Mutations at the interface of a nanobody designed against 7,8-dihydroneopterin aldolase

The binder covers a largely helical surface of bacterial 7,8-dihydroneopterin aldolase, where hydrophobic side chains lie among charged and polar ones, together with the target's C-terminal tail. It is a nanobody of 115 residues. All structures and outcomes described here are computed predictions that have not been verified by experiment.

Target sequence: MVVMDKIMLKDIKLYGYHGVFPEEREKGQNFYIDIEAFVDLRKAGETDELEETVDYSKIYDIIKCINENNKFRLIESFAHIISREILSTYRQIDRIVVRVRKPDAPIEGEFKWVGVEIERFSNEL

Starting nanobody: QLQLVESGGGLVQAGGSMRLSCAASRNIDGMAFGWHRQAPGKQRELVAKIGLVGSNYADSVKGRFTISRDNTKNTVYLQMNSLKVEDTAVYYCAALDYYTEDRYWGQGTQVTVSS

A model of the two together, with the target as the first chain:
Amino acid sequence: MVVMDKIMLKDIKLYGYHGVFPEEREKGQNFYIDIEAFVDLRKAGETDELEETVDYSKIYDIIKCINENNKFRLIESFAHIISREILSTYRQIDRIVVRVRKPDAPIEGEFKWVGVEIERFSNEL
Amino acid sequence: QLQLVESGGGLVQAGGSMRLSCAASRNIDGMAFGWHRQAPGKQRELVAKIGLVGSNYADSVKGRFTISRDNTKNTVYLQMNSLKVEDTAVYYCAALDYYTEDRYWGQGTQVTVSS
């Protein structure tokens, strides 16, 4: 059966130093992150037990830690590492969608943001 | 290319403690690690794993084993407390490189728990 239930974190706002341009790496900017973690939520819904779900506060802490401890060149890599760590940590997650947006990217032009969206599936360690 | 070398195994009495080490031949910053074990006649099983941030444990070792890492020494540890005879196995260190998705295994170290 395909897992359709998901845990969502939307518009996580974090200040980070990711990018290839010197101003990005030295001065930083805001990044906005979305997570959709696909996990069967039926038992958690039936039992009302925290142990039966994946704690989204822990997912948030993972993302915050990765953001604080790294200066990725590419937001593709930032999103990729977020996905690998969350999937590696929680076996219950079947797959994950990660979005990273940078509204203040130092690029000529008019836009609200640039960003990436990736999807990754569970892996074995 | 990455080489993993386990150490710290040996003979220990039930109820005792032991710490395993897994030394990596290069920087481990973008890698996740796991300890697997294989008892005689049984399938290899994941015991503990550690990512960049978090860790997880098999139910059979929860509360007794602790996985940790020291990236400055390129080393991962498994602290095993309150050891039981059923913990007797060859313990293997495994790594997953998050960037290349390559997987690596050590040679294993024997842990024997006597009653």

Residues are numbered sequentially along each chain, without an antibody numbering scheme. Every mutation is in the binder, and each candidate is compared with its template, the best design so far.

G to K at position 51 gives a predicted interaction that loses strength against the template. This CDR2 glycine only grazes target E85. Lysine reaches target S88 and T89, but the backbone of binder G54 loses its hydrogen bond to E85, suggesting that the added side chain displaces the loop.

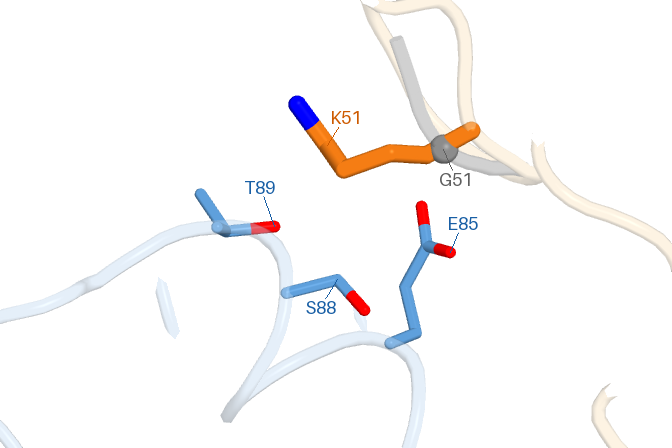
G to K at position 51, with the old side chain in gray, the new one in orange, and target E85, S88 and T89 in blue. The close-ups each come from a single predicted structure, whose polar contacts are dashed; the discussion ignores those that don't recur across predictions.

The candidate with N to E at position 56 probably binds about as strongly as the template, which is retained. The CDR2 asparagine hydrogen-bonds to the backbone of target T89, whereas glutamate hardly meets that residue. The bond therefore appears to contribute little.

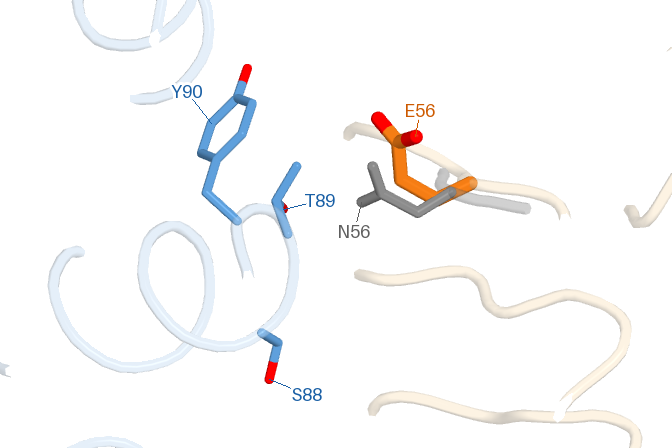
N to E at position 56, with target S88, T89 and Y90.

After Y to T at position 98, predicted binding is far worse than the template's. This CDR3 tyrosine lies across target I81, R84, E85 and S88, hydrogen-bonding to E85 and, through its backbone, to H80. The candidate has no reliable placement on the target, plausibly because threonine is too short to span this stretch of helix.

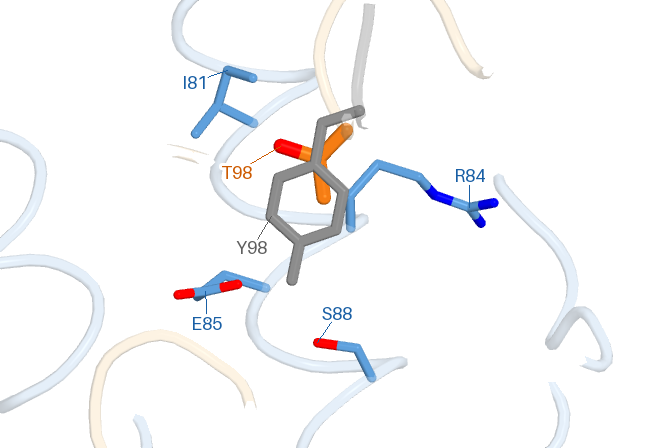
Y to T at position 98, with target I81, R84, E85 and S88.

G to I at position 51 leaves the modelled grip far looser than before. Isoleucine rests against target E85 and T89 and contacts form elsewhere, yet binder G54 again loses its backbone bond to E85. Two chemically different residues break the same bond, pointing to a lack of room.

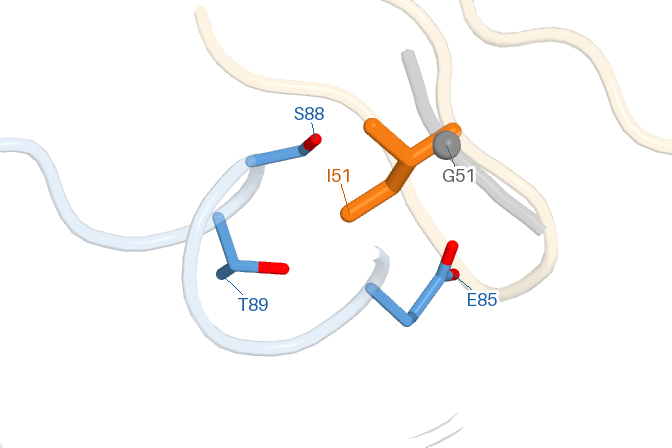
G to I at position 51, with target E85, S88 and T89.

With F to W at position 33 and L to E at position 96, the binder is predicted to hold the target less firmly. The CDR1 tryptophan loses phenylalanine's faint contact with target L125, while position 96 in CDR3 still only brushes N123 and L125. Binder K49 trades its hydrogen bond to the backbone of target S88 for packing, and binder Y98 stops packing on that serine. Neither mutation can be blamed alone.

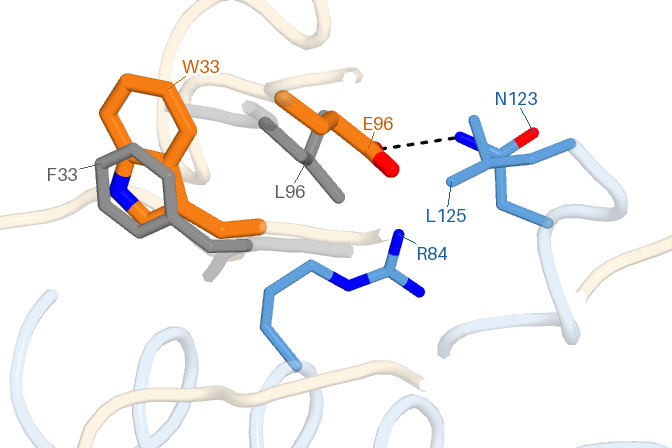
F to W at position 33 and L to E at position 96, with target R84, N123 and L125.

With V to L at position 53, the binder is expected to bind less tightly. The CDR2 valine fits against target I62, C65 and E85. Leucine keeps the backbone bond to E85 but packs only against I62 and C65, so the shorter, beta-branched shape seems the better fit.

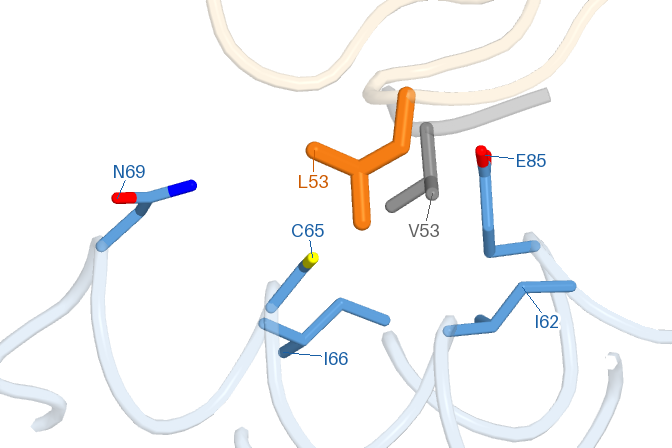
V to L at position 53, with target I62, C65 and E85.

Combining L to V at position 52 with L to F at position 96 weakens the predicted interaction. The CDR2 valine preserves leucine's packing and backbone bond with target E85 and adds I66. Phenylalanine makes fuller contact with target N123 and L125, and binder Y99 gains a hydrogen bond to target S77. These added contacts do not explain the decline.

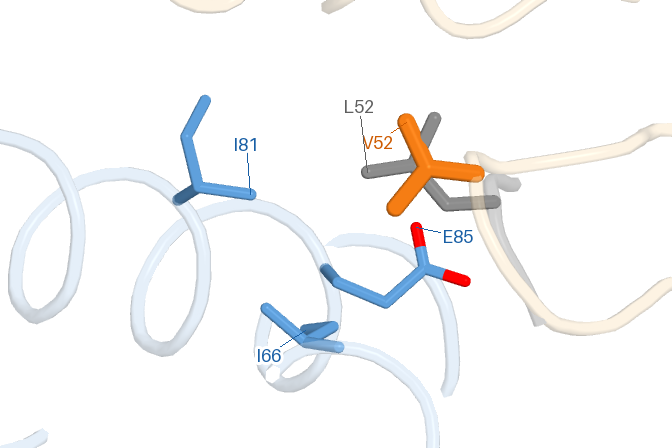
L to V at position 52, with target I66, I81 and E85.

The candidate with V to K at position 53 is predicted to bind much less strongly. No dependable binding position emerges. A likely cause is the long, charged side chain introduced where valine sits against the nonpolar target residues I62 and C65.

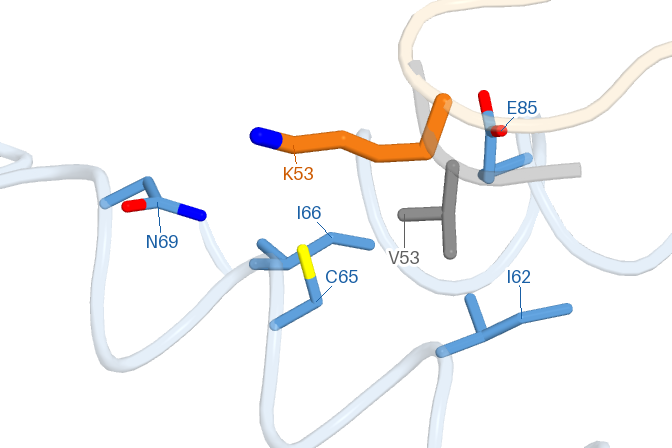
V to K at position 53, with target I62, C65 and E85.

After A to R at position 95, computed binding is far worse than the template's. This CDR3 alanine makes only marginal contact with target L125, and the arginine candidate cannot be placed with confidence. With so little contact to lose, crowding at the base of the loop is a possible cause.

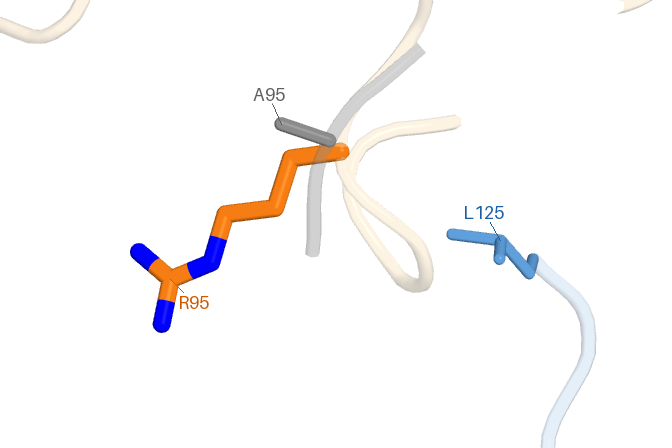
A to R at position 95, laid onto the template's pose, with target L125.

G to I at position 34 together with Y to N at position 98 makes the predicted grip far looser, and the binder's orientation becomes uncertain. The CDR1 glycine scarcely reaches target L125, whereas the tyrosine covers the helix around target E85. Losing that ring may be enough, as the threonine candidate suggests, although bulk at position 34 could contribute.

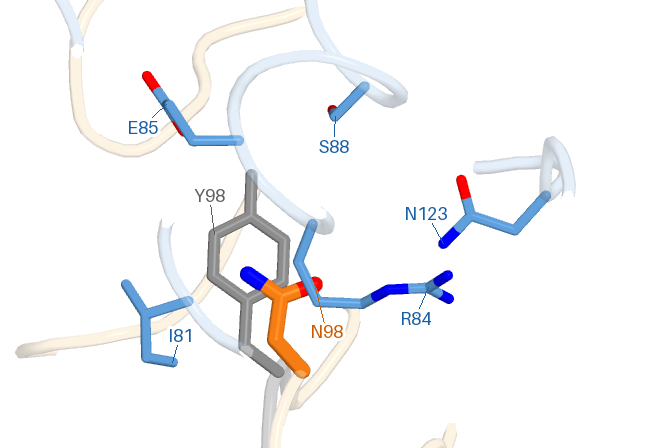
Y to N at position 98, laid onto the template's pose, with target I81, R84, E85 and S88.

With G to K at position 51 and R to Y at position 103, the modelled binder holds the target less firmly. The CDR3 tyrosine keeps arginine's hydrogen bond to the backbone of target E124 and extends its packing from L125 to N123 and E124. As with the lysine alone, however, binder G54 loses its bond to target E85, and the extra tail contact apparently does not compensate.

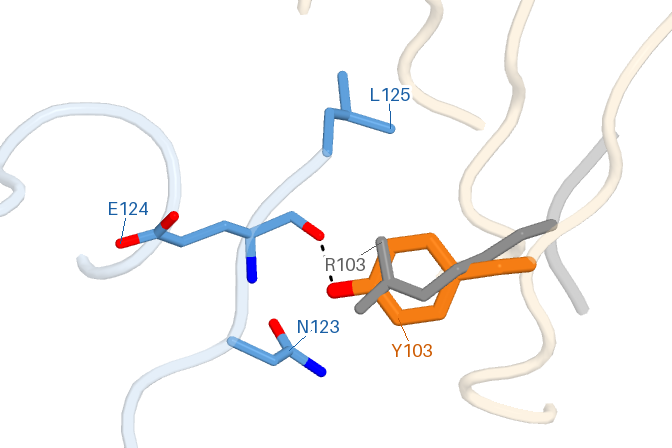
R to Y at position 103, with target N123, E124 and L125.

With Y to T at position 99, the binder is expected to bind less tightly. The CDR3 tyrosine leans on target I81, while threonine only skims H80 and I81, probably leaving the hydrophobic isoleucine more exposed.

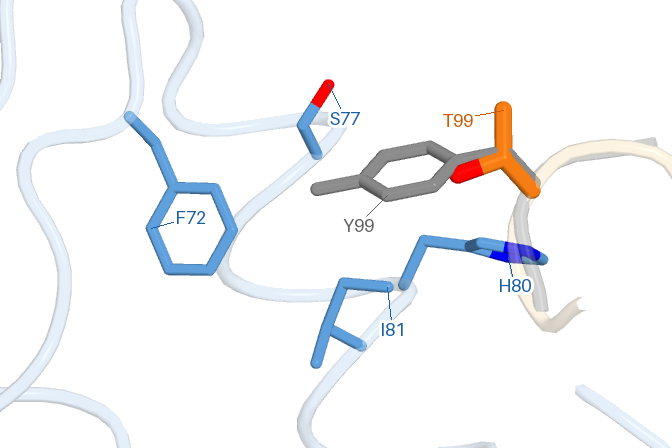
Y to T at position 99, with target F72, S77, H80 and I81.

N to V at position 56 gives a predicted interaction that gains strength over the template. Valine replaces the hydrogen bond to the backbone of target T89 with packing against that residue. Since glutamate gives up the same bond without benefit, the gain likely comes from nonpolar contact with the threonine. This candidate becomes the template.

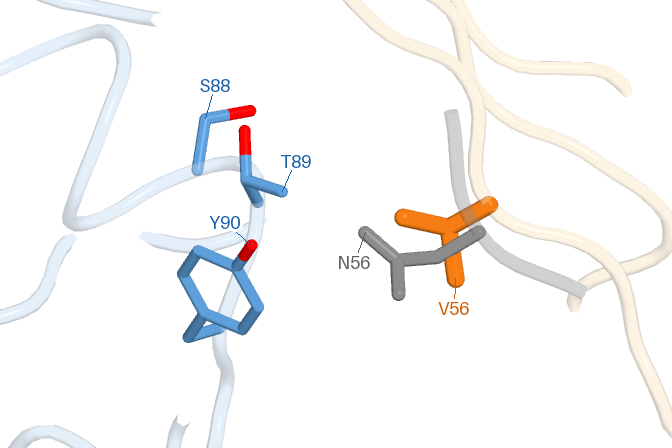
N to V at position 56, with target S88, T89 and Y90.

The candidate with F to L at position 33 and G to K at position 54 is predicted to bind more strongly. Leucine, like phenylalanine, only grazes target L125. The CDR2 lysine preserves the backbone bond to target E85 and adds packing against I62 and T89, presumably through its hydrocarbon stem. Elsewhere, binder K49 gains a salt bridge to target E124, and binder A94 meets target L125. The separate effects are unresolved, and both mutations are carried forward.

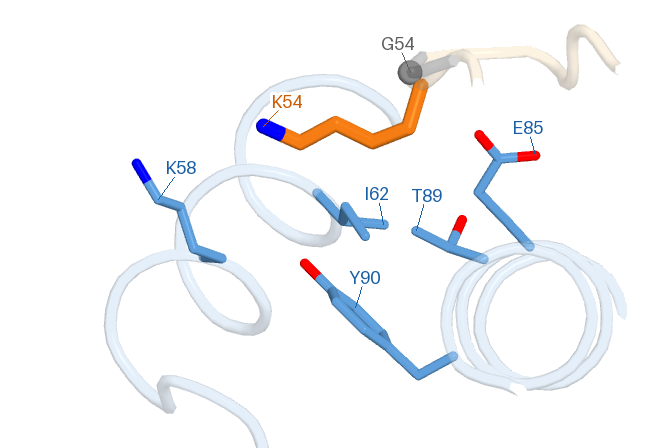
G to K at position 54, with target K58, I62, E85, T89 and Y90.

After G to Y at position 30, predicted binding is better than the template's. The CDR1 glycine has no consistent target contact, whereas tyrosine hydrogen-bonds to target N70 and lies against N70, F72 and I81. A ring bearing a hydroxyl seems well matched to this partly polar patch. Binder Y99 also gains a hydrogen bond to target S77 and packing against H80. The mutation joins the template.

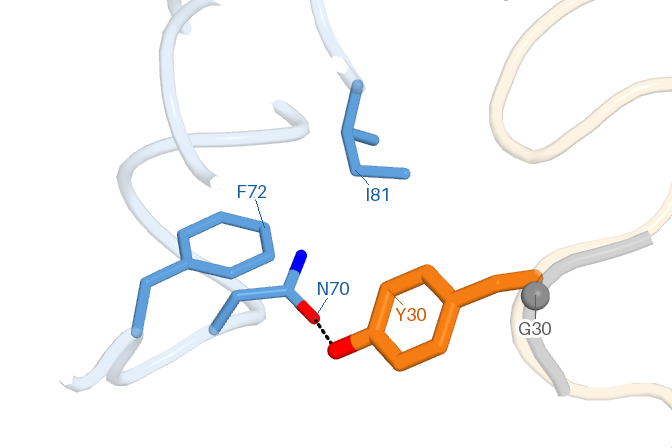
G to Y at position 30, with target N70, F72 and I81.

L to R at position 96 with Y to P at position 99 leaves the computed grip looser than before. In this template, binder L96 nestles against target N123, E124 and L125. Arginine retains only N123 and brings its positive charge close to target R84. Proline keeps contact with target I81 but loses H80 and the bond to S77. Binder K49, A94 and R103 also lose contacts with the tail. Either mutation could be responsible, and neither is kept.

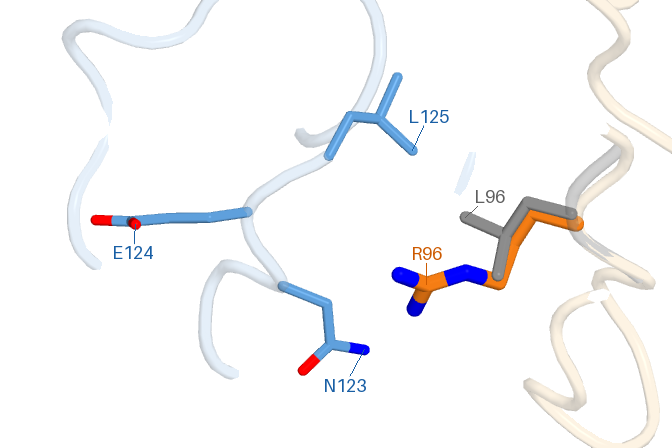
L to R at position 96, with target N123, E124 and L125.

The best design overall carries G to Y at position 30, F to L at position 33, G to K at position 54 and N to V at position 56. Its interface is confidently modelled, and its predicted binding is far better than that of the starting nanobody.

Final sequence: QLQLVESGGGLVQAGGSMRLSCAASRNIDYMALGWHRQAPGKQRELVAKIGLVKSVYADSVKGRFTISRDNTKNTVYLQMNSLKVEDTAVYYCAALDYYTEDRYWGQGTQVTVSS

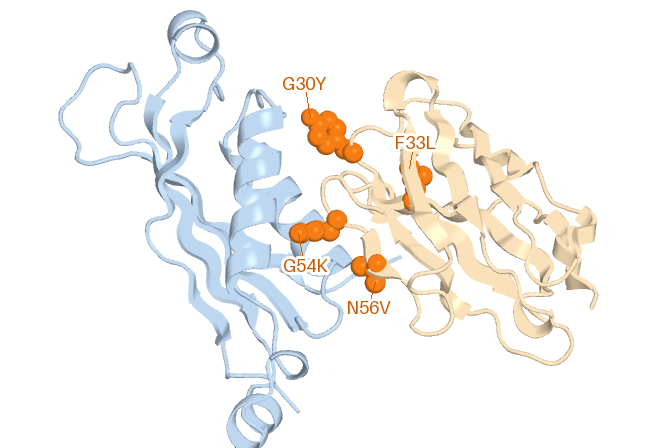
The final complex, with the target in pale blue, the binder in pale orange and the side chains that differ from the start as orange spheres.

The predictions favor a binder organized around target E85, which takes hydrogen bonds from the backbone of binder positions 52 to 54 and from binder Y98. They favor tyrosines at positions 98 and 99 along the helix bearing target I81, and another at position 30 reaching target N70 and F72. Compact valines suit position 53, against target I62 and C65, and position 56, against target T89. Lysine at position 54 is favored in combination with leucine at position 33. Binder K49, A94, L96 and R103 hold the target's tail with a mix of polar and hydrophobic contacts, while binder E101 pairs with target R84. The predictions argue against bulk at position 51, longer or charged side chains at position 53, arginine at position 95 and small replacements for the tyrosines at positions 98 and 99. Replacing L96, including with a positive charge near target R84, also looks unfavorable, though that evidence comes only from paired mutations.